# Minibinder design against a Rhizobium rhizogenes connector protein

The target was a phage gp6-like head-tail connector protein from Rhizobium rhizogenes, possibly one domain of it.

Target sequence: MLDPIDLVTLEAAKRRLRILHDDEDDSIQDMVTEASAAIIDYVKLDDDELAALSGIQQHTARLACLNLVKWLYNDKDGQLGVKVASGYLPESVTMGLHRIRMPALA

The site was mostly helical. It took in target Arg16, a stretch from Ile56 to Trp71, and another from Tyr88 to Pro103 that begins and ends in loops. An 84-residue minibinder faced it mainly through helices 4 and 5 and nearby loops.

Starting binder: SKREALLDIINKLQKLIKEGKIKNPKDVKIEDVEKVLKKYPKDFKELLEIDFNDEADIQTNIQILAAVAIDWDVNKEYYLKKYP

A model of the two together, with the target as the first chain:
Amino acid sequence: MLDPIDLVTLEAAKRRLRILHDDEDDSIQDMVTEASAAIIDYVKLDDDELAALSGIQQHTARLACLNLVKWLYNDKDGQLGVKVASGYLPESVTMGLHRIRMPALA
Amino acid sequence: SKREALLDIINKLQKLIKEGKIKNPKDVKIEDVEKVLKKYPKDFKELLEIDFNDEADIQTNIQILAAVAIDWDVNKEYYLKKYP
């Protein structure tokens, strides 16, 4: 299994969620890893292509990741998590990703 | 409508980009777009689920919109088709 690439740090996610305690760190870290993997799969870029993104595009991908972490954190029934595992992303997450997703792939 | 809300905020952001006030998404301020956000509150909630009581949520989402506006020539056809 390849190690996942985390688009944001645990600390950045906790700041965005306004969480000051450490009680949920393992759970939030899992959400960060899941959100990062879902976005990377959505944009369909390999590691070299991800590293070649502009600073604006990398920042935008991190913001999309934070939005998805927010949605996963508030997902009381786990229904969003199931949809995300099957490739669905909320509209707010994908808003900025179209520019990134436009590969010259054949 | 979501289309009208998106076009209005993109137009506002593009004017700020042309004026040199915004070069990166991080440059955008809530006060730069507050009037547009207040004009279409329901539409922006549907587009981005902005929590208007959470300034960090507003800031995150207006930065995403600024990124869309910076590359609007690439993004325009996709989003206008998505939001008829």
């Amino acid at each position: 299994m390849l190690d996942p690439i985390d688009l944001v740090t645990l600390e950045a996610a906790k700041r965005r969620l306004r969480i000051l305690h450490d009680d949920e760190d393992d759970s939030i870290q899992d959400m960060v890893t899941e959100a990062s993997a879902a976005i990377i799969d959505y944009v369909k870029l390999d590691d070299d292509e991800l590293a070649a993104l502009s600073g604006i595009q990398q920042h935008t991908a991190r913001l999309a990741c934070l939005n998805l972490v927010k949605w996963l954190y508030n997902d009381k029934d786990g229904q969003l998590g199931v949809k995300v595992a099957s490739g669905y992303l909320p509209e707010s997450v994908t808003m900025g990703l179209h520019r990134i997703r436009m590969p010259a792939l054949a | 409508s979501k289309r009208e809300a998106l076009l209005d905020i993109i137009n506002k952001l593009q004017k700020l980009i042309k004026e040199g006030k915004i070069k990166n998404p991080k440059d955008v301020k809530i006060e730069d777009v507050e009037k547009v956000l207040k004009k279409y509150p329901k539409d922006f909630k549907e587009l981005l689920e902005i929590d208007f009581n959470d300034e960090a949520d507003i800031q995150t989402n207006i930065q995403i919109l600024a990124a869309v506006a910076i590359d609007w020539d690439v993004n325009k056809e996709y989003y206008l088709k998505k939001y008829p």

All structures were computer models, and the effects on binding were predicted from them rather than measured. Each variant was built on, and compared with, the best design so far, called the template. Substitutions and numbered helices always refer to the binder.

## Helices 3 to 5 and the flanking loops

Leu48Val + Tyr79Asn made the binder much less likely to bind, by the model. Binder Leu48, in helix 3, had rested against target Ser92 and Met95, which the shorter valine only grazed. In helix 5, Tyr79 had covered target Met95 and His98 and hydrogen-bonded to the Met95 backbone, whereas asparagine made no lasting contact. Both substitutions took hydrophobic surface away from that methionine, a plausible cause.

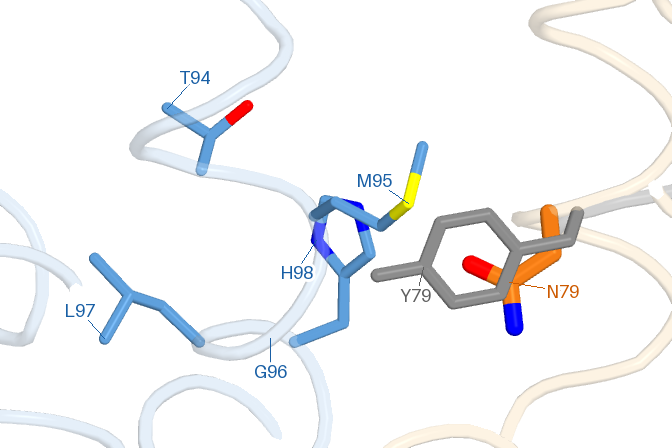
Tyr79Asn beside target Met95 and His98, with the old side chain gray, the new one orange and target residues blue. Here and below, any dashes link polar atoms that lie close in one sampled model; a bond that most other predictions lack is treated as absent in the text.

With Leu47Phe + Gln63Asp + Asn75Asp, predicted affinity fell. The phenylalanine in helix 3 gained contact with target Met95, and Asp75 in helix 5 settled against target His98. In helix 4, however, Asp63 lost the glutamine's hydrogen bond to target His59, perhaps because it was one carbon shorter. Binder Val74 also parted from target Arg99.

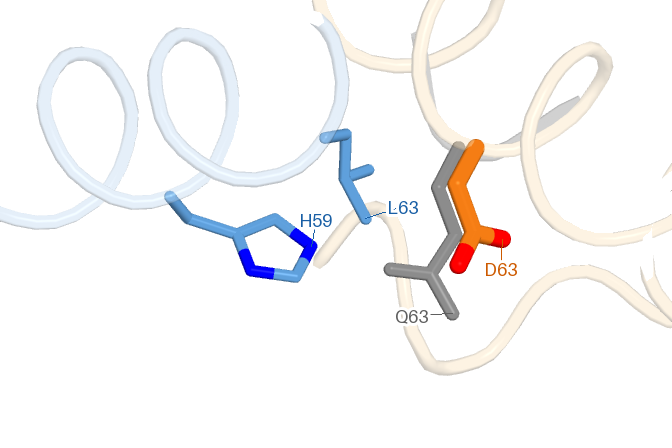
Gln63Asp with target His59 and Leu63.

The predicted effect of Glu49Tyr + Tyr78Gln was negative. Binder loop position 49 still touched target Trp71, and position 78 in helix 5 still touched target His98. With the same partners before and after, the contacts did not explain the drop.

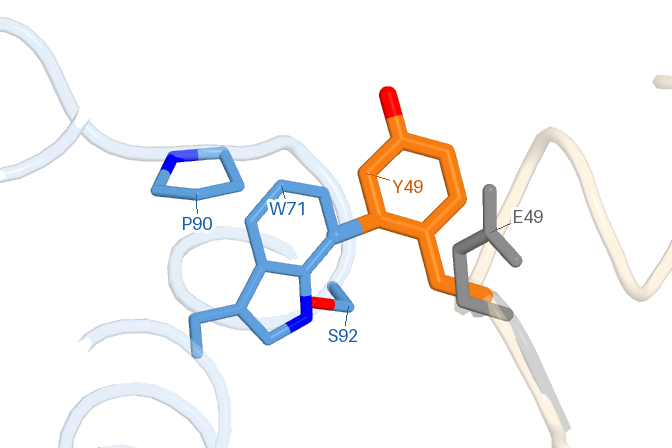
Glu49Tyr with target Trp71, Pro90 and Ser92.

Ile9Ala + Asn75Tyr lowered predicted affinity sharply. Position 9, in helix 1, had no steady target contact with either side chain. The new tyrosine went well beyond the asparagine's light touch, lying against target Gly96, His98 and Arg99 and hydrogen-bonding to the Gly96 backbone. Yet binder Leu65, Val68 and Tyr83 all lost target Met95. The bulky ring may have wedged the surfaces apart, or the alanine may have loosened the binder's fold.

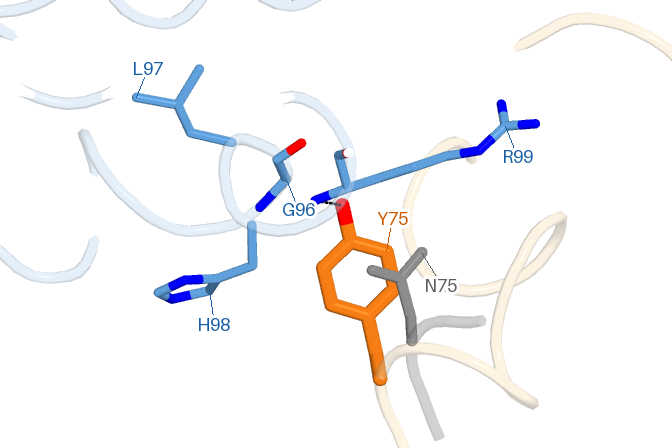
Asn75Tyr with target Gly96, Leu97, His98 and Arg99.

Pro25Ile + Ala67Asn was less likely to bind, by the model. In the binder loop, isoleucine kept the proline's contact with target His59 but lost target Ile56. The asparagine in helix 4 added a hydrogen bond to target Thr60, which the alanine had simply touched. That bond may not have repaid the loss of a rigid proline or the cost of burying an amide.

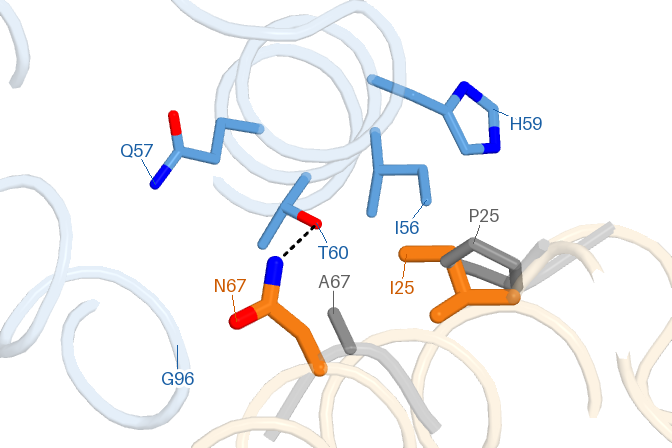
Ala67Asn and Pro25Ile with target Ile56, His59 and Thr60.

Predicted affinity also declined with Ala56Pro + Tyr83Lys. Near the start of helix 4, the alanine had brushed target Arg16, while the proline met target Arg18. Binder Tyr83, in the terminal loop, had hydrogen-bonded to target Glu91 and lain against it and Met95. Lysine held neither, although its charge complemented the glutamate. Binder Glu49 gained a backbone hydrogen bond to target Lys70, but binder Leu65 lost target Met95.

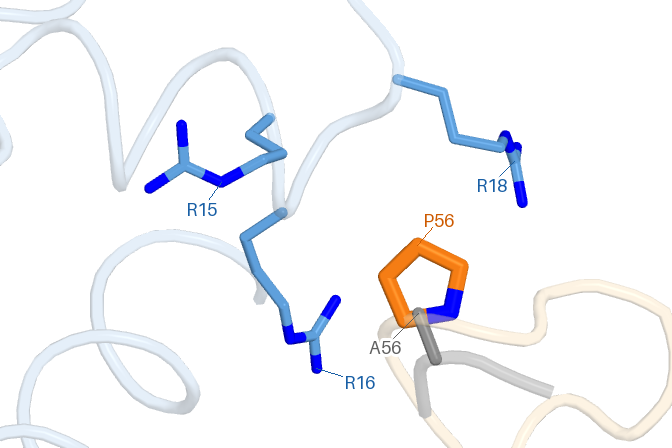
Ala56Pro with target Arg15, Arg16 and Arg18.

## Helix 4 and the target's Arg16 and Trp71

Leu47Lys + Asp57Met raised predicted affinity. Position 47 remained marginal, with the lysine just reaching target Glu91. In helix 4, Asp57 gave up salt bridges to target Arg16 and Lys70, and the methionine lay against target Trp71 instead. Exposed salt bridges compete with water, so a flexible hydrophobic chain on an aromatic ring may have been the better trade.

The neighboring contacts shifted too. Binder Leu48 formed a backbone-to-backbone hydrogen bond with target Ser92, and binder Glu49 bonded to target Tyr88 and the Glu91 backbone, while binder Pro25 and Lys26 lost target Ile56 and His59. Both substitutions were carried forward in the new template.

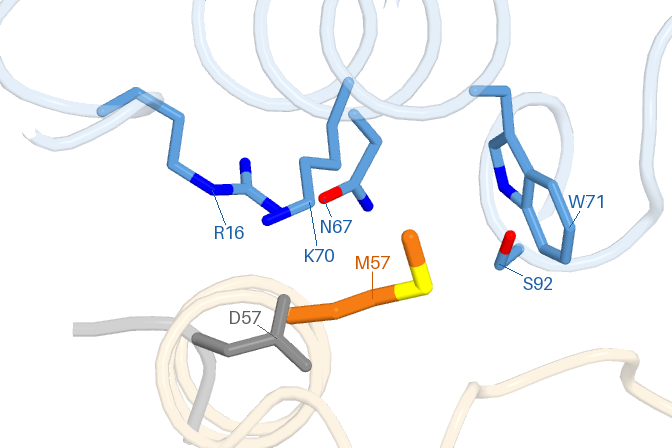
Asp57Met with target Arg16, Asn67, Lys70, Trp71 and Ser92.

Leu48Val + Ala56Asp + Tyr78Glu had a strongly negative predicted effect. Binder Val48 kept the backbone bond to target Ser92 but lost target Met95, as did binder Ile50. In this template, Tyr78 had spanned target His98, Arg99 and Met102 and bonded to the Met102 backbone; glutamate no longer reached Met102. Binder Asp56 gained a salt bridge to target Arg18, which apparently could not offset these losses.

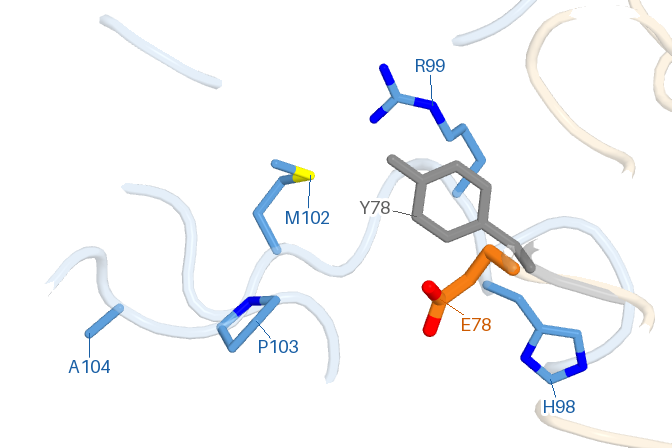
Tyr78Glu with target His98, Arg99 and Met102.

Predicted affinity dropped steeply with Thr60Gln + Tyr78Glu. In helix 4, the glutamine preserved the threonine's hydrogen bond to target Arg16 and its contact with target Leu63, but left target Asn67. Binder Glu78 only skimmed target His98 and Arg99. An opposite charge near the arginine seemed a poor replacement for a broad ring, though the longer side chain at position 60 may also have mattered.

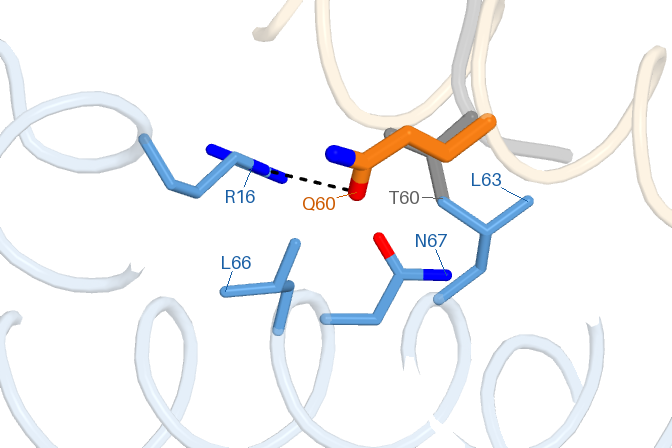
Thr60Gln with target Arg16, Leu63 and Asn67.

By the model, Asp54Trp + Asn61Asp was far less likely to bind. No reliable bound arrangement emerged, so only the old contacts could be read. Binder loop residue Asp54 had formed salt bridges with target Arg16 and Lys70, which tryptophan cannot do. Asn61, in helix 4, had hydrogen-bonded to target Asn67 and the Ser92 backbone beside Met95. Aspartate would remove a hydrogen-bond donor and put a charge in that sheltered spot.

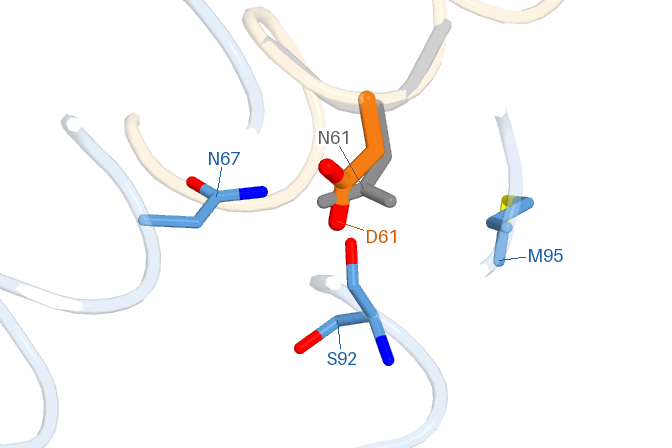
Asn61Asp with target Asn67, Ser92 and Met95, the variant laid onto the earlier design's pose.

## The position 49 loop and the middle of helix 4

Glu49Asp + Thr60Ser + Gln63Glu was more likely to bind, by the model. The shorter Asp49 lost the glutamate's bond to target Tyr88, but kept the hydrogen bonds to target Glu91 and Ser92 and added contact with Pro90. Binder Ser60 still bonded to target Arg16 and touched Leu63, though no longer Asn67.

Binder Gln63 had by then nearly lost target His59 and Leu63, and glutamate restored both the hydrogen bond and the packing. Binder Pro25 and Lys26 also regained target Ile56 and His59. These conservative changes may have let the surfaces seat more closely, but none was tested alone. All three entered the template.

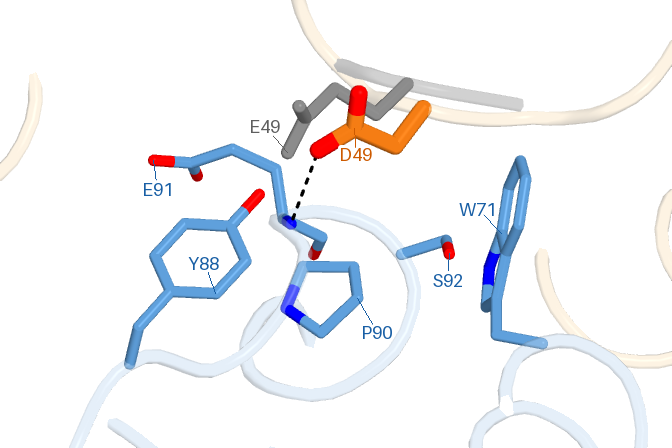
Glu49Asp with target Trp71, Tyr88, Pro90, Glu91 and Ser92.

Ser60Asp + Ile64Tyr + Asn75Tyr caused a large fall in predicted affinity and left the binder's placement uncertain. Binder Ile64, in helix 4, had sat among target Thr60, Leu63 and Met95, where a tyrosine might not fit. The variant also replaced the serine bonded to target Arg16 with a charged residue and enlarged the asparagine lying against target Arg99.

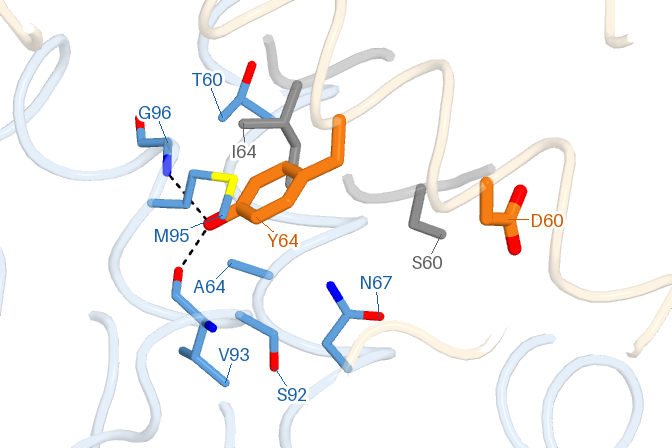
Ile64Tyr and Ser60Asp with target Thr60, Ala64, Asn67, Ser92 and Met95.

For Asp49Val + Tyr83Gln, the predicted effect was strongly negative, with no dependable model of the complex. Valine could not supply the aspartate's side-chain hydrogen bonding near target Glu91. Binder Tyr83 had bonded to target Glu91 and His98 and rested against the histidine, a combination that glutamine might struggle to reproduce without a ring.

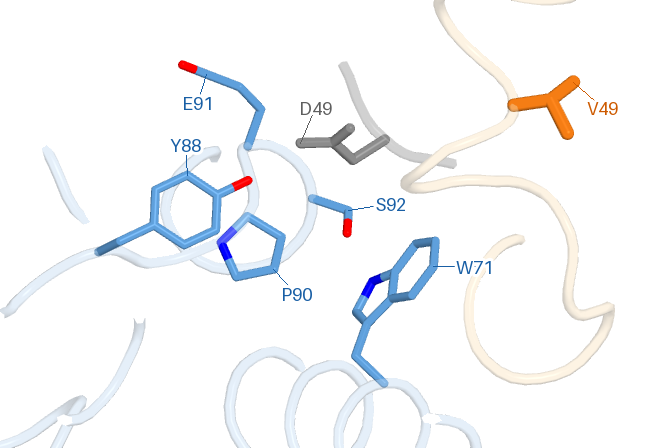
Asp49Val with target Pro90, Glu91 and Ser92, the variant laid onto the earlier design's pose.

## Contacts with the target's His59 and Arg99

Glu63Tyr + Val74Leu was much less likely to bind, by the model, and could not be placed with confidence. Binder Glu63 had hydrogen-bonded to target His59 beside Leu63, and Val74 in helix 5 had leaned on target Arg99. Both replacements were larger, so crowding was a possible cause.

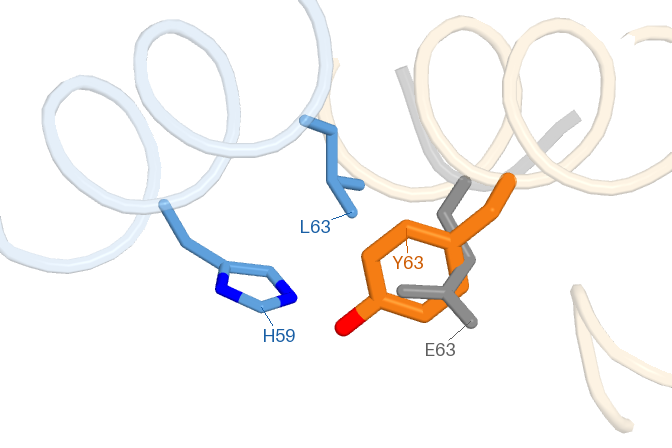
Glu63Tyr with target His59 and Leu63.

Predicted affinity fell a long way with Asp54Glu + Asp71Glu + Tyr78Gln, again without a trustworthy complex. The two binder loop aspartates had formed salt bridges with target Lys70 and Arg99, respectively. Glutamates kept the charge but changed the reach, while the glutamine removed the ring that had covered target His98, Arg99 and Met102.

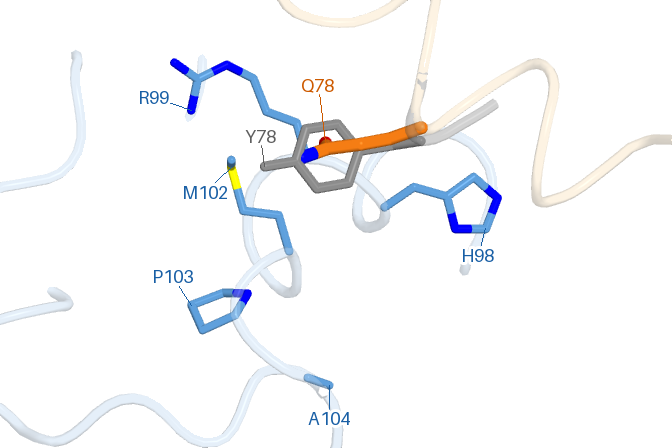
Tyr78Gln with target His98, Arg99 and Met102.

Ser60Val + Tyr78Gly had a large negative predicted effect. The valine still touched target Leu63 but, lacking a hydroxyl, lost the hydrogen bond to target Arg16. Glycine left only a faint contact with target His98 and may also have weakened helix 5. Elsewhere, binder Leu6 and Leu48 came away from target Met95.

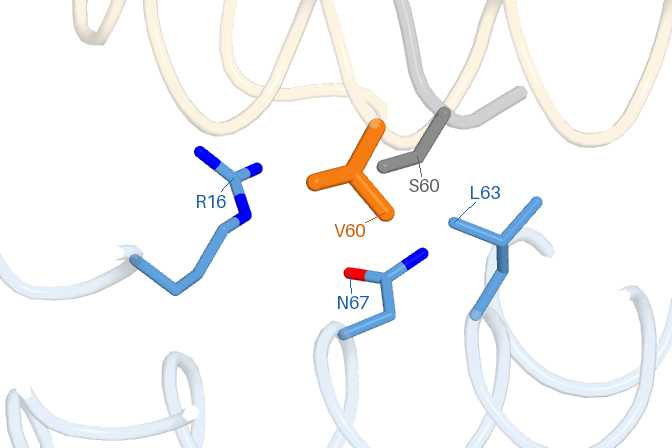
Ser60Val with target Arg16, Leu63 and Asn67.

## The basic patch and the surface around the target's Met95

With Ala56Arg + Leu65Ala, predicted affinity was far lower. The arginine made more contact than the alanine, including hydrogen bonds to the backbone of target Arg16 and Leu17, but brought positive charge close to target Arg18 and Lys70. In helix 4, Ala65 scarcely reached target Met95, which the leucine had covered, and binder Leu48 and Ile50 lost it too. Repulsion and lost hydrophobic packing were both plausible causes.

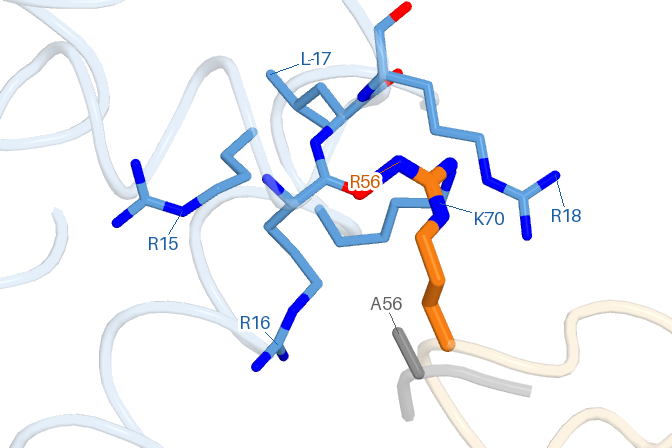
Ala56Arg with target Arg16, Leu17, Arg18 and Lys70.

Asp49Gly + Asn61Asp + Val74Asp made binding much less likely, by the model. The glycine lost the aspartate's hold on target Pro90 and Glu91 and barely met Ser92, and binder Leu48 lost its backbone bond to that serine. Binder Asp61 kept the bond to target Asn67 but let go of Ser92 and Met95. Binder Asp74 gained a salt bridge to target Arg99, seemingly too little to make up for the lost network.

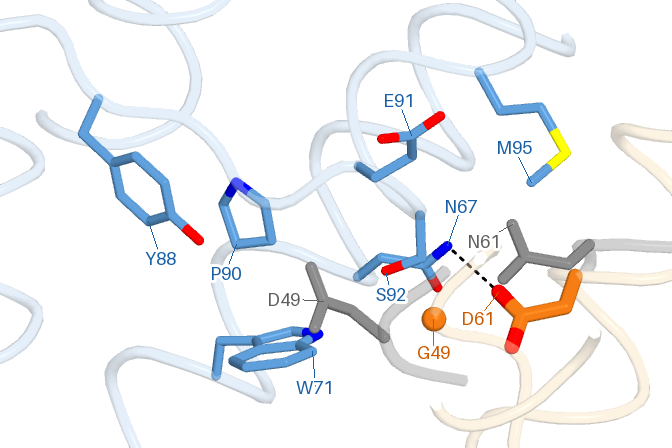
Asp49Gly and Asn61Asp with target Asn67, Pro90, Glu91, Ser92 and Met95.

Lys26Glu + Leu48Ile + Met57Trp reduced predicted affinity greatly and gave no convincing bound arrangement. The substitutions reversed the charge of the binder loop residue touching target His59 and moved the branch point of the side chain against target Met95. They also put a rigid ring where the methionine had fitted along target Asn67, Lys70 and Trp71. Any of these could have been responsible.

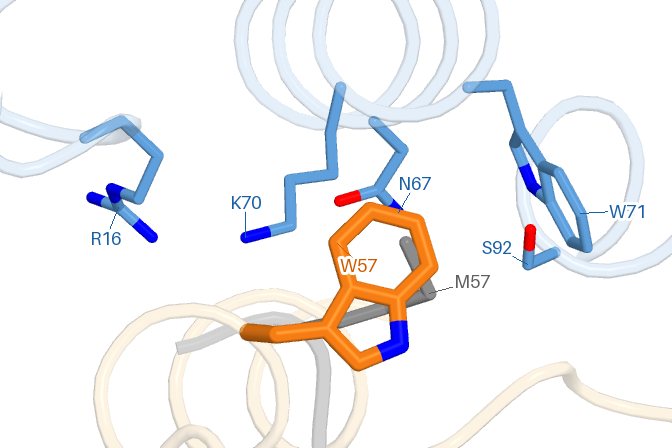
Met57Trp with target Asn67, Lys70 and Trp71.

## The resulting interface

The best design overall carried Leu47Lys + Glu49Asp + Asp57Met + Thr60Ser + Gln63Glu. By the model it was far more likely to bind than the starting binder, and its interface was predicted with confidence.

Final binder: SKREALLDIINKLQKLIKEGKIKNPKDVKIEDVEKVLKKYPKDFKEKLDIDFNDEAMIQSNIEILAAVAIDWDVNKEYYLKKYP

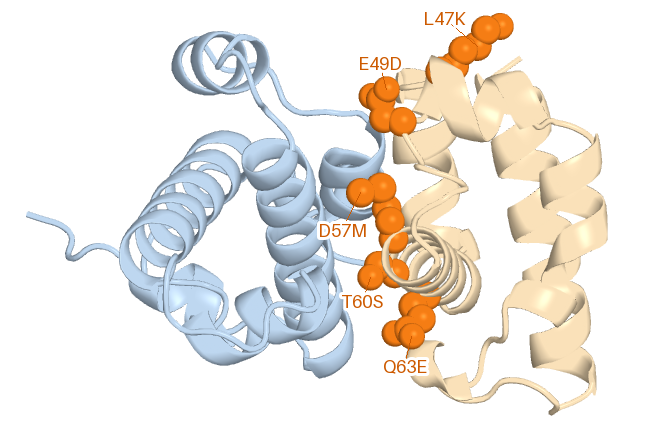
The whole final complex, with the target pale blue, the binder pale orange and side chains that differ from the start as orange spheres.

Because every variant combined substitutions, the preferences at individual positions were inferences. The predictions favored a hydrophobic cover for target Met95, supplied by binder Leu6, Leu48, Ile50, Ile64, Leu65 and Tyr79. They also favored tyrosines at binder positions 78, 79 and 83, whose rings surrounded target His98; every variant replacing one had lower predicted affinity. At binder position 57, they favored a flexible methionine against target Trp71.

The favored polar contacts were closely fitted. Binder Asn61 linked target Asn67 and Ser92, and Asp49 held the target's Pro90 to Ser92 segment. A small hydroxyl side chain at binder position 60 met target Arg16, and a glutamate at 63 reached target His59. At the edges, binder Asp54 and Asp71 paired with target Lys70 and Arg99.

The predictions disfavored variants that trimmed the side chains on target Met95, added bulky rings at binder positions 57, 63, 64 or 75, placed an acid at 61, or brought positive charge near target Arg18 and Lys70. An extra hydrogen bond or salt bridge did not rescue predicted affinity when the packing around target Met95 was lost.